Side-chain requirements of a minibinder against a chlamydial secretion chaperone

A protein surface that mixes nonpolar and charged groups poses two chemical problems at once: a binder must fit the hydrocarbon closely enough to displace water, and it must compensate every polar group that it buries. The largely helical site studied here, on type III secretion specific chlamydia chaperone 2 from Parachlamydiaceae, was a surface of this kind. All structures and binding effects described, however plausible, were computed rather than measured.

Target sequence: MKSDEEQIKKAVESLGEQLKNDASQEKNVTQLADEFFKNGHMPKDLLNLSDQQVEGLYAQGYNFYQTGRYKDAVQVFRLLIMLNANEAKYILGLASCFHMMKEYKNAVDTYTICCVLDPENPIPYYHMSDCFVAMKDSYSTIIALEMAIKRAGSKPEFQMLKDRALLTIKHLQEEIKDTIKAEK

Starting minibinder, 92 residues: MRKRRGGGDDLLDDIIEPLARPLLRGVLAWVKSLDPRISRDPRLRKFVVIFGVSILDVINNPEDRLFYAAIAAYILGKTISIYKELKRRLRQ

Predicted starting complex, target first:
Amino acid sequence: MKSDEEQIKKAVESLGEQLKNDASQEKNVTQLADEFFKNGHMPKDLLNLSDQQVEGLYAQGYNFYQTGRYKDAVQVFRLLIMLNANEAKYILGLASCFHMMKEYKNAVDTYTICCVLDPENPIPYYHMSDCFVAMKDSYSTIIALEMAIKRAGSKPEFQMLKDRALLTIKHLQEEIKDTIKAEK
Amino acid sequence: MRKRRGGGDDLLDDIIEPLARPLLRGVLAWVKSLDPRISRDPRLRKFVVIFGVSILDVINNPEDRLFYAAIAAYILGKTISIYKELKRRLRQ
């Protein structure tokens, strides 16, 4: 654990020094960034889109999602995130696409971005637990559900989520106990 | 001339791919550990999110991995620069 954190820190520092050491390549890095933003990741004001047009684009992404066109929805949500990276529903949309495509590691990582962006929201933690159930990872499921319950607190809008989370935790804990007894 | 699939890029793919998820998780854990006055800054949050999406692009696009890695590295550099500016302001 501590060794993994040091390895990550070293990798980040090495990446940063490589960028600095490629100062003669500054034009190439700028060209790559321009290509990234020009390929449909342009800011909203550069596209001259109104808030109403952005909401229409969101509705289209949601429609792709609802009709099972998840790869198309991913591209729409990626564009929306580039237009407004602070809008949590766009990141949740992206995570939900990966989730429905059964790309559970990608979904978990995208939900984790949501947790960083909006740390008081229990919804991403609850969705992560569904991913961990699908991955048959009972311990991670329980941890994610406990985090969802903690973020839900006593808020009445999350009471149903909380009740379902507690029931699932109880069921998984009983399954773990039964598995341990059967192995004896 | 067309680039060969999996040719001269296999070594970089073998190095970059296993590091991408740990890097993302490490950066997100780091941001979560920061003073809320820094971690909740709208500019820092924007670059953290864009960095995260760029790393997912590295993972999910093996044919363009080097391109997305360059974008991710650029965004991370900007993220660190913004963090240093915000930390300096808090100490004053």

Each variant carried one or more swaps in the binder and was compared with the parent sequence, meaning the best design up to that point. Swaps were carried forward only when their variant became the new parent.

The main point about D57R was that it greatly weakened the predicted interaction. In the parent, D57 on binder helix 3 formed a salt bridge with target R78, whereas the variant could not be placed reliably on the target. The swap probably turned an attraction into a repulsion between two positive side chains.

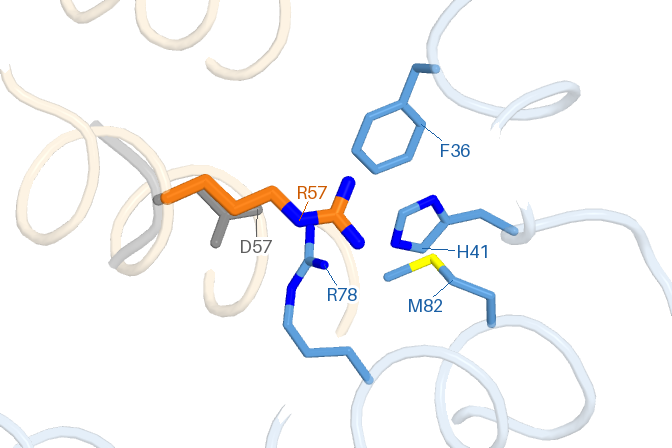
D57R near target F36, H41, R78 and M82, with the old side chain in gray, the new one in orange and target residues in blue. These views use one predicted model apiece and draw its polar contacts as dashes; some don't hold up in repeat predictions, and the text doesn't count them.

In the L28E variant, predicted recognition of the target was far poorer. L28 on binder helix 1 had rested against target T112, I113 and V116, and with glutamate no dependable complex emerged. Burying a carboxylate in this mostly nonpolar patch would presumably have cost it its water without supplying a countercharge.

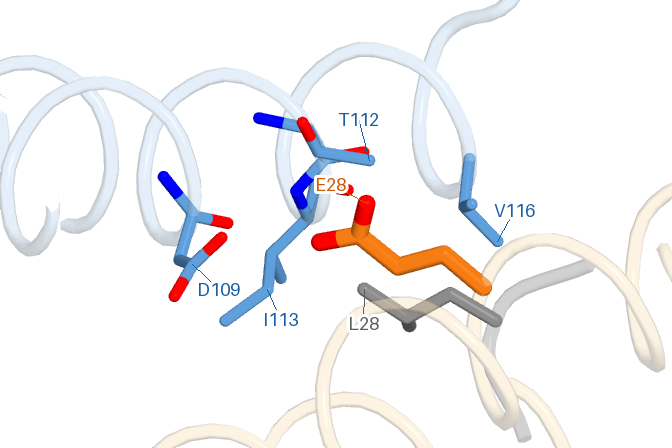
L28E beside target D109, T112, I113 and V116.

The modelled interaction of the I59T, F67D and L76S variant lost much of its strength against the parent sequence. F67 on binder helix 4 had lain against target L32 and F36, while binder I59 only grazed target N106 and binder L76 had no lasting contact. The variant's binding geometry was uncertain. Because all three swaps made nonpolar positions polar, either the interface or the binder's own fold could have suffered.

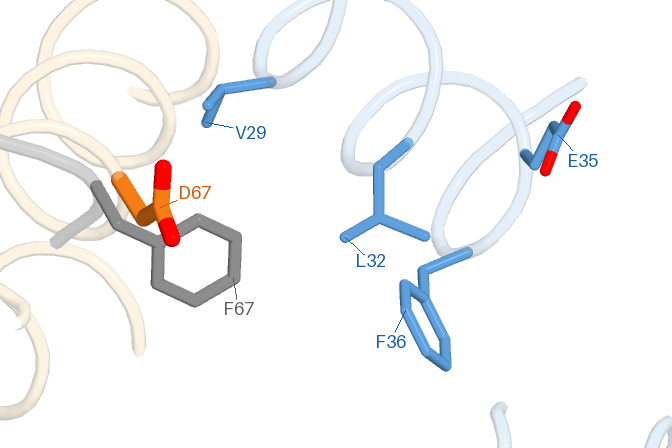
F67D with target V29, L32, E35 and F36.

Variant L56S was predicted to lower affinity sharply. L56 on binder helix 3 had leaned on target N106, and the serine version found no convincing placement. Serine is smaller, more polar and less favorable in a helix than leucine, so it may have left a gap or loosened the helix.

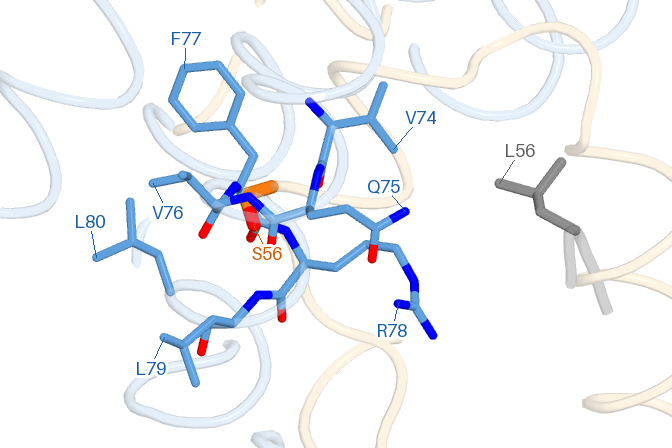
L56S with the target segment from V74 to L80.

When K46F and D64Q were made together, predicted recognition improved, and this variant became the parent sequence. K46 on binder helix 3 had touched target A85; phenylalanine kept that contact and also reached target F36 as the binder shifted position. Binder loop residue 64 had no steady contact before or after. The added aromatic contact offered a plausible explanation, although neither swap was tested alone.

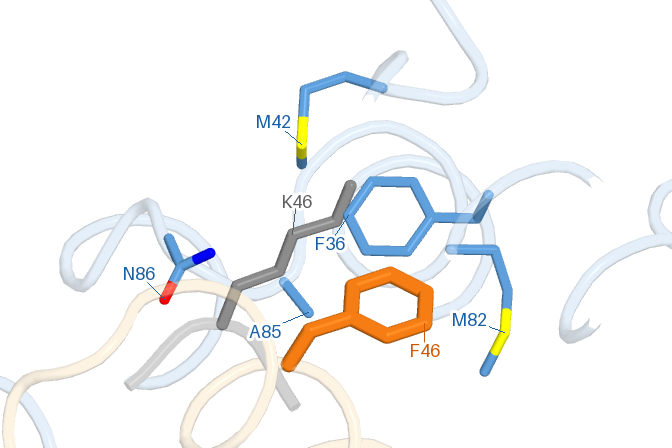
K46F among target F36, M42, M82, A85 and N86.

With R21H and R40Q, the binder was expected to hold the target far less avidly. R21 on binder helix 1 had lain along target K105, hydrogen-bonded to its backbone and to target N106, and formed a salt bridge with target D109. R40 on binder helix 2 had only brushed target P119 and E120. No reliable arrangement was found for the variant. A shorter, mostly neutral histidine seemed unlikely to sustain the arginine's network, though R40Q may also have contributed.

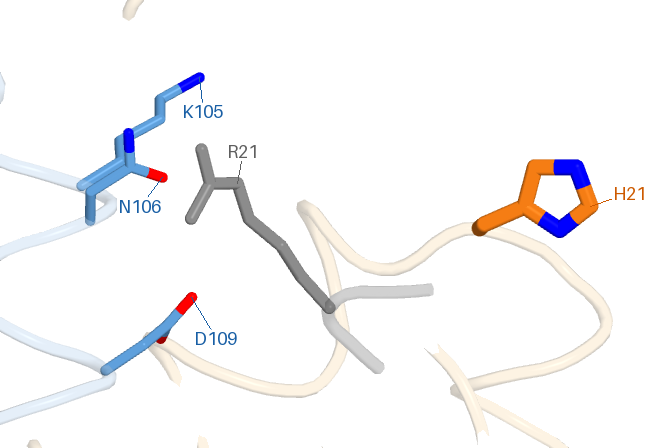
R21H beside target K105, N106 and D109.

What mattered about R21K with L28V was that the pair severely weakened the computed interaction. The variant had no well-defined place on the target, although both helix 1 swaps were conservative. Lysine retained the charge facing target D109 but lacked the branched group that can bridge several hydrogen-bond partners, and valine had less reach toward target T112, I113 and V116. Shape apparently counted at one or both positions.

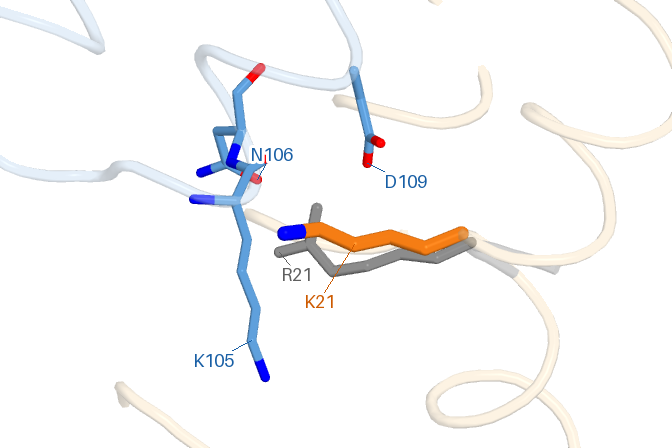
R21K with target K105, N106 and D109.

In the variant carrying R45M and G52I, modelled recognition was much poorer. On binder helix 3, R45 had rested on target L117 and hydrogen-bonded to its backbone, while G52 lay just within reach of target I113. The variant gave no trustworthy complex. Methionine could not donate that hydrogen bond, and isoleucine may have crowded the space left by glycine, but the two effects were not separated.

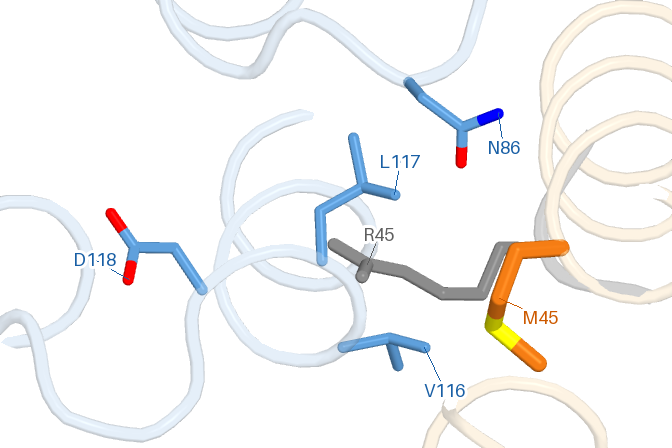
R45M near target N86, V116, L117 and D118.

The predicted interaction of the N61Y variant gained greatly in strength, and the swap was carried forward. N61, in a binder loop, had made no persistent contact with the target. Tyrosine lay against target R78 and hydrogen-bonded to both R78 and target Q75, while binder Y68 gained its own hydrogen bond to R78. The larger side chain probably spanned a gap that asparagine could not, offering the arginine both a flat ring and a hydroxyl.

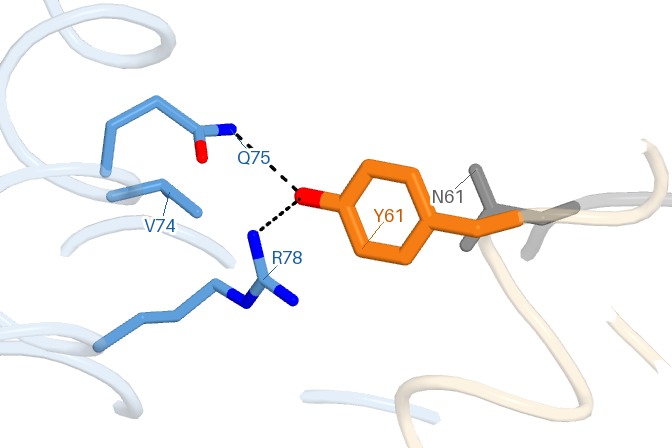
N61Y beside target V74, Q75 and R78.

The variant combining R21Y and I59H was computed to have far lower affinity. Tyrosine at binder position 21 still touched target K105, but the hydrogen bonds to that residue's backbone and to target N106 disappeared, as did the salt bridge with target D109. Position 59 on binder helix 3 lost its slight contact with N106. The binder shifted and its N60 met target F98, which apparently did not compensate. Loss of the polar network was the likelier cause, although I59H could not be excluded.

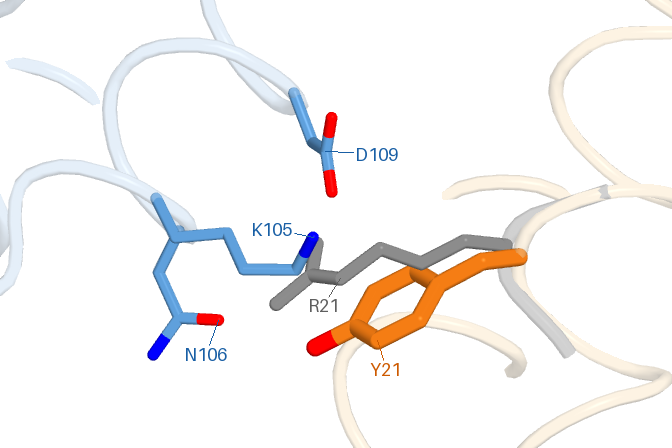
R21Y near target K105, N106 and D109.

Once R25Q, F46L and Y61S were made, predicted recognition deteriorated markedly. On binder helix 1, the salt bridge from R25 to target D109 gave way to a hydrogen bond. Binder L46 kept target A85 but not F36 or M42, and binder S61 lost the tyrosine's contacts with target Q75 and R78. The binder also moved: its L28 left target V116, its P42 lost a backbone hydrogen bond to target N86, and its R45 rested on target P119 instead of L117. The damage could not be assigned to any one swap.

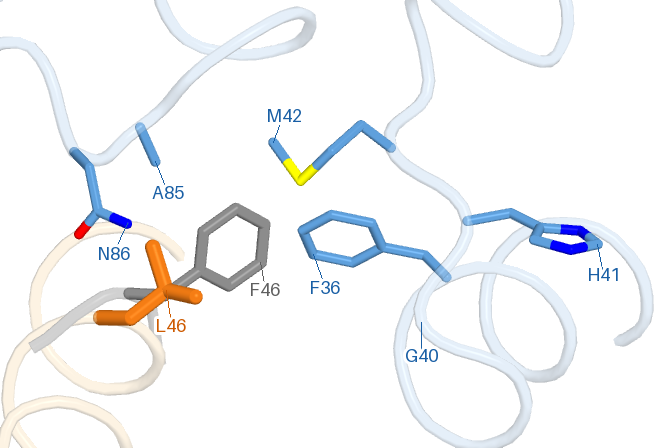
F46L among target F36, M42, A85 and N86.

With R21H, R45V and I50G, the binder was predicted to bind much less avidly. The swaps removed the arginine serving target K105, N106 and D109, the arginine bonded to the backbone of target L117, and a helix 3 isoleucine that had covered target I81, M82 and A85. No credible binding arrangement remained. Glycine may have destabilized the helix as well as emptying a nonpolar contact, but its share was unknown.

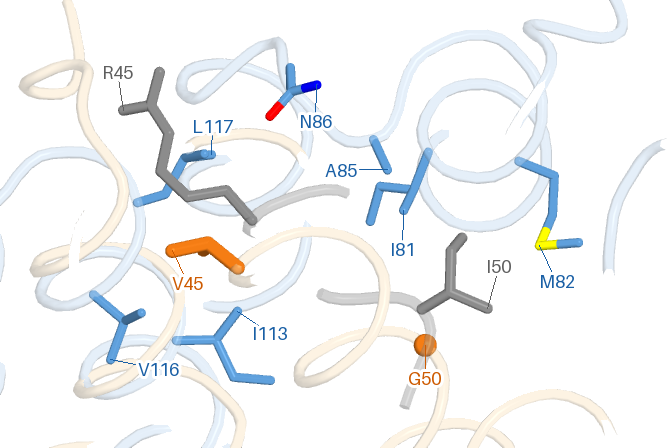
I50G and R45V with target I81, M82, A85, V116 and L117.

The thing to know about R45Q, F46K and I75S was that together they strengthened the predicted interaction, giving a new parent sequence. Binder Q45 stayed against target L117 but hydrogen-bonded to the backbone of target V116 instead. The restored binder K46 only skimmed target A85 and N86, and position 75 on binder helix 4 lost its contact with target F37. As the binder shifted, its V53 reached target L94 and its R21 lost the hydrogen bond to the backbone of target K105. These contacts did not readily explain the gain, but neither R45 nor F46 was indispensable in this setting.

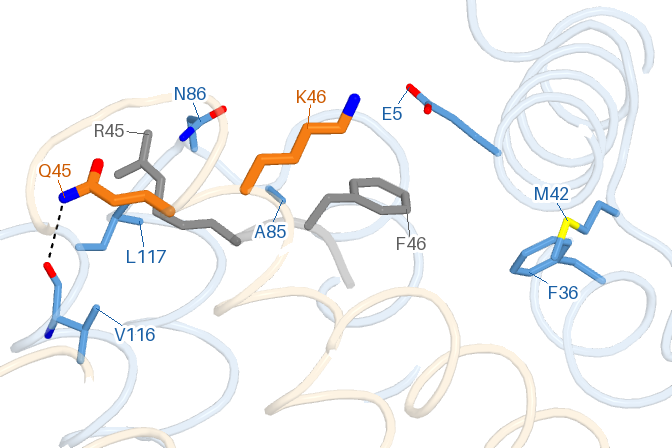
F46K and R45Q with target F36, M42, A85, N86, V116 and L117.

In the variant with V49W and L56S, computed recognition was far poorer. V49 on binder helix 3 had nestled among target A85, I91, I113 and L117, and binder L56 by then lay against target T110. The variant could not be positioned with any certainty. Tryptophan may have been too large for the pocket, but L56S had already been damaging alone and could have accounted for the result.

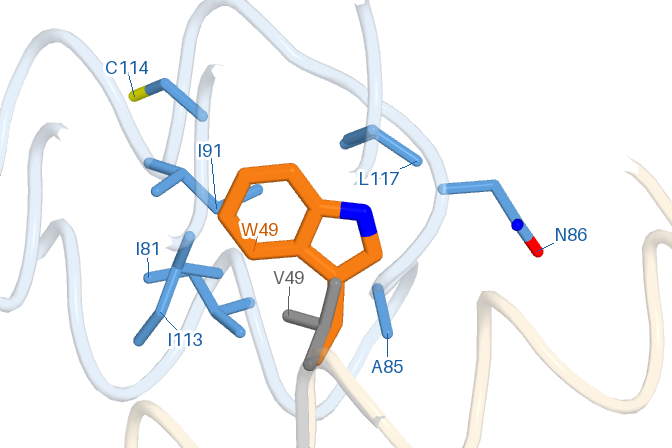
V49W among target I81, A85, I91, I113 and L117.

The modelled interaction of the K3R and Y74F variant kept about the strength of the parent sequence, which was retained. Neither binder position, 3 in a loop or 74 on helix 4, made sustained contact with the target before or after. Such mild swaps probably changed little that the target encountered.

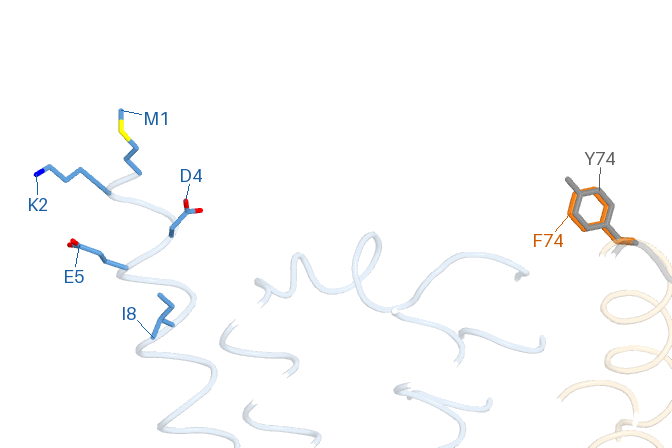
Y74F with target M1, K2, D4, E5 and I8.

The variant bearing L24K and L56Y was predicted to reduce affinity greatly. L24 on binder helix 1 had lain against target D109, and binder L56 against target T110; the variant yielded no dependable complex. Although lysine might have paired with D109, any such benefit was not apparent. Both leucines may have served as close-fitting nonpolar surfaces that a charged chain or a bulky ring could not replace, though either swap could have been responsible.

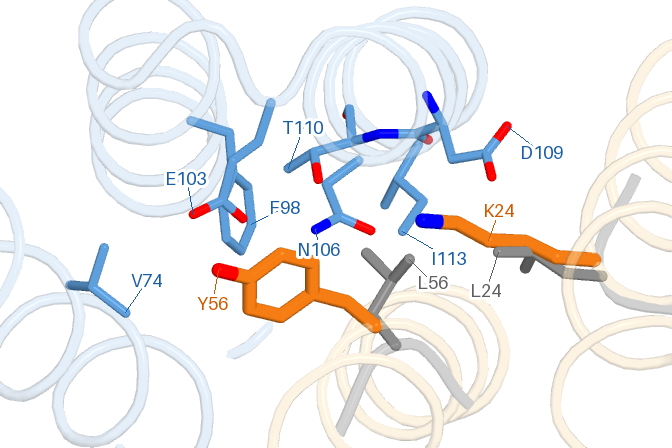
L56Y and L24K near target F98, N106, D109, T110 and I113.

With K32F, Y68W and A73V, the binder was expected to bind about as before, and the swaps were not kept. On binder helix 1, F32 extended the lysine's contact with target V116 to T112 and C115. On binder helix 4, W68 met target M82 but gave up the tyrosine's contact with target F37 and hydrogen bond to target R78, while position 73 stayed out of contact. In the shifted complex, binder V48 reached V116 and binder Q64 bonded to R78, but binder L28 and V53 lost target V116 and L94, respectively. Gains and losses appeared to cancel.

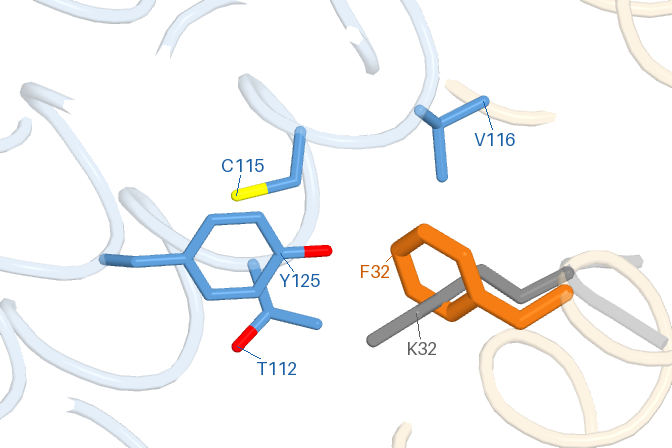
K32F beside target T112, C115, V116 and Y125.

The best design overall thus carried R45Q, N61Y, D64Q and I75S, with position 46 back at lysine. It was predicted to bind far better than the starting design, and its interface was modelled with confidence.

Final sequence: MRKRRGGGDDLLDDIIEPLARPLLRGVLAWVKSLDPRISRDPRLQKFVVIFGVSILDVINYPEQRLFYAAIAAYSLGKTISIYKELKRRLRQ

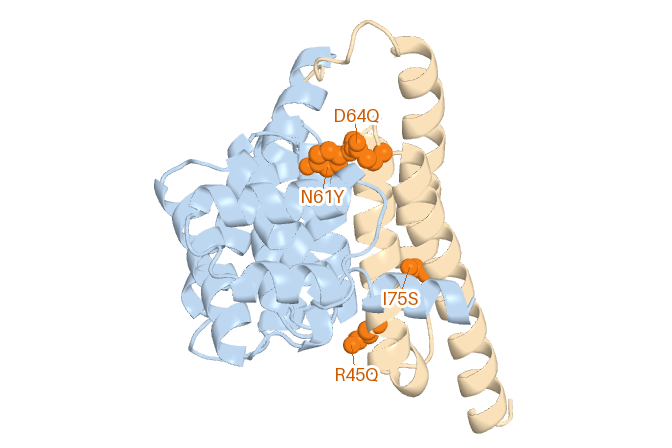
The whole final complex, with the target in pale blue, the binder in pale orange and side chains that differ from the start as orange spheres.

Taken together, the predictions favored a nonpolar core flanked by polar anchors. In the core, they favored medium-sized aliphatic side chains: binder L28 against target T112, I113 and V116, and binder L56 against target T110, both supported by single swaps. Binder V49, I50 and V53 covered the patch around target I81, A85, I91 and L94, although their individual importance was less certain. At target R78, the predictions favored an acidic residue at binder position 57 and a tyrosine at 61, accompanied by binder Y68. At target N106 and D109, they favored keeping binder R21 and R25, on evidence from combined swaps only, while glutamine sufficed at binder position 45 to bond to the target backbone. They argued against a positive charge at binder position 57, against charged or small polar residues in the core and, more tentatively, against enlarging core side chains into bulky aromatic rings.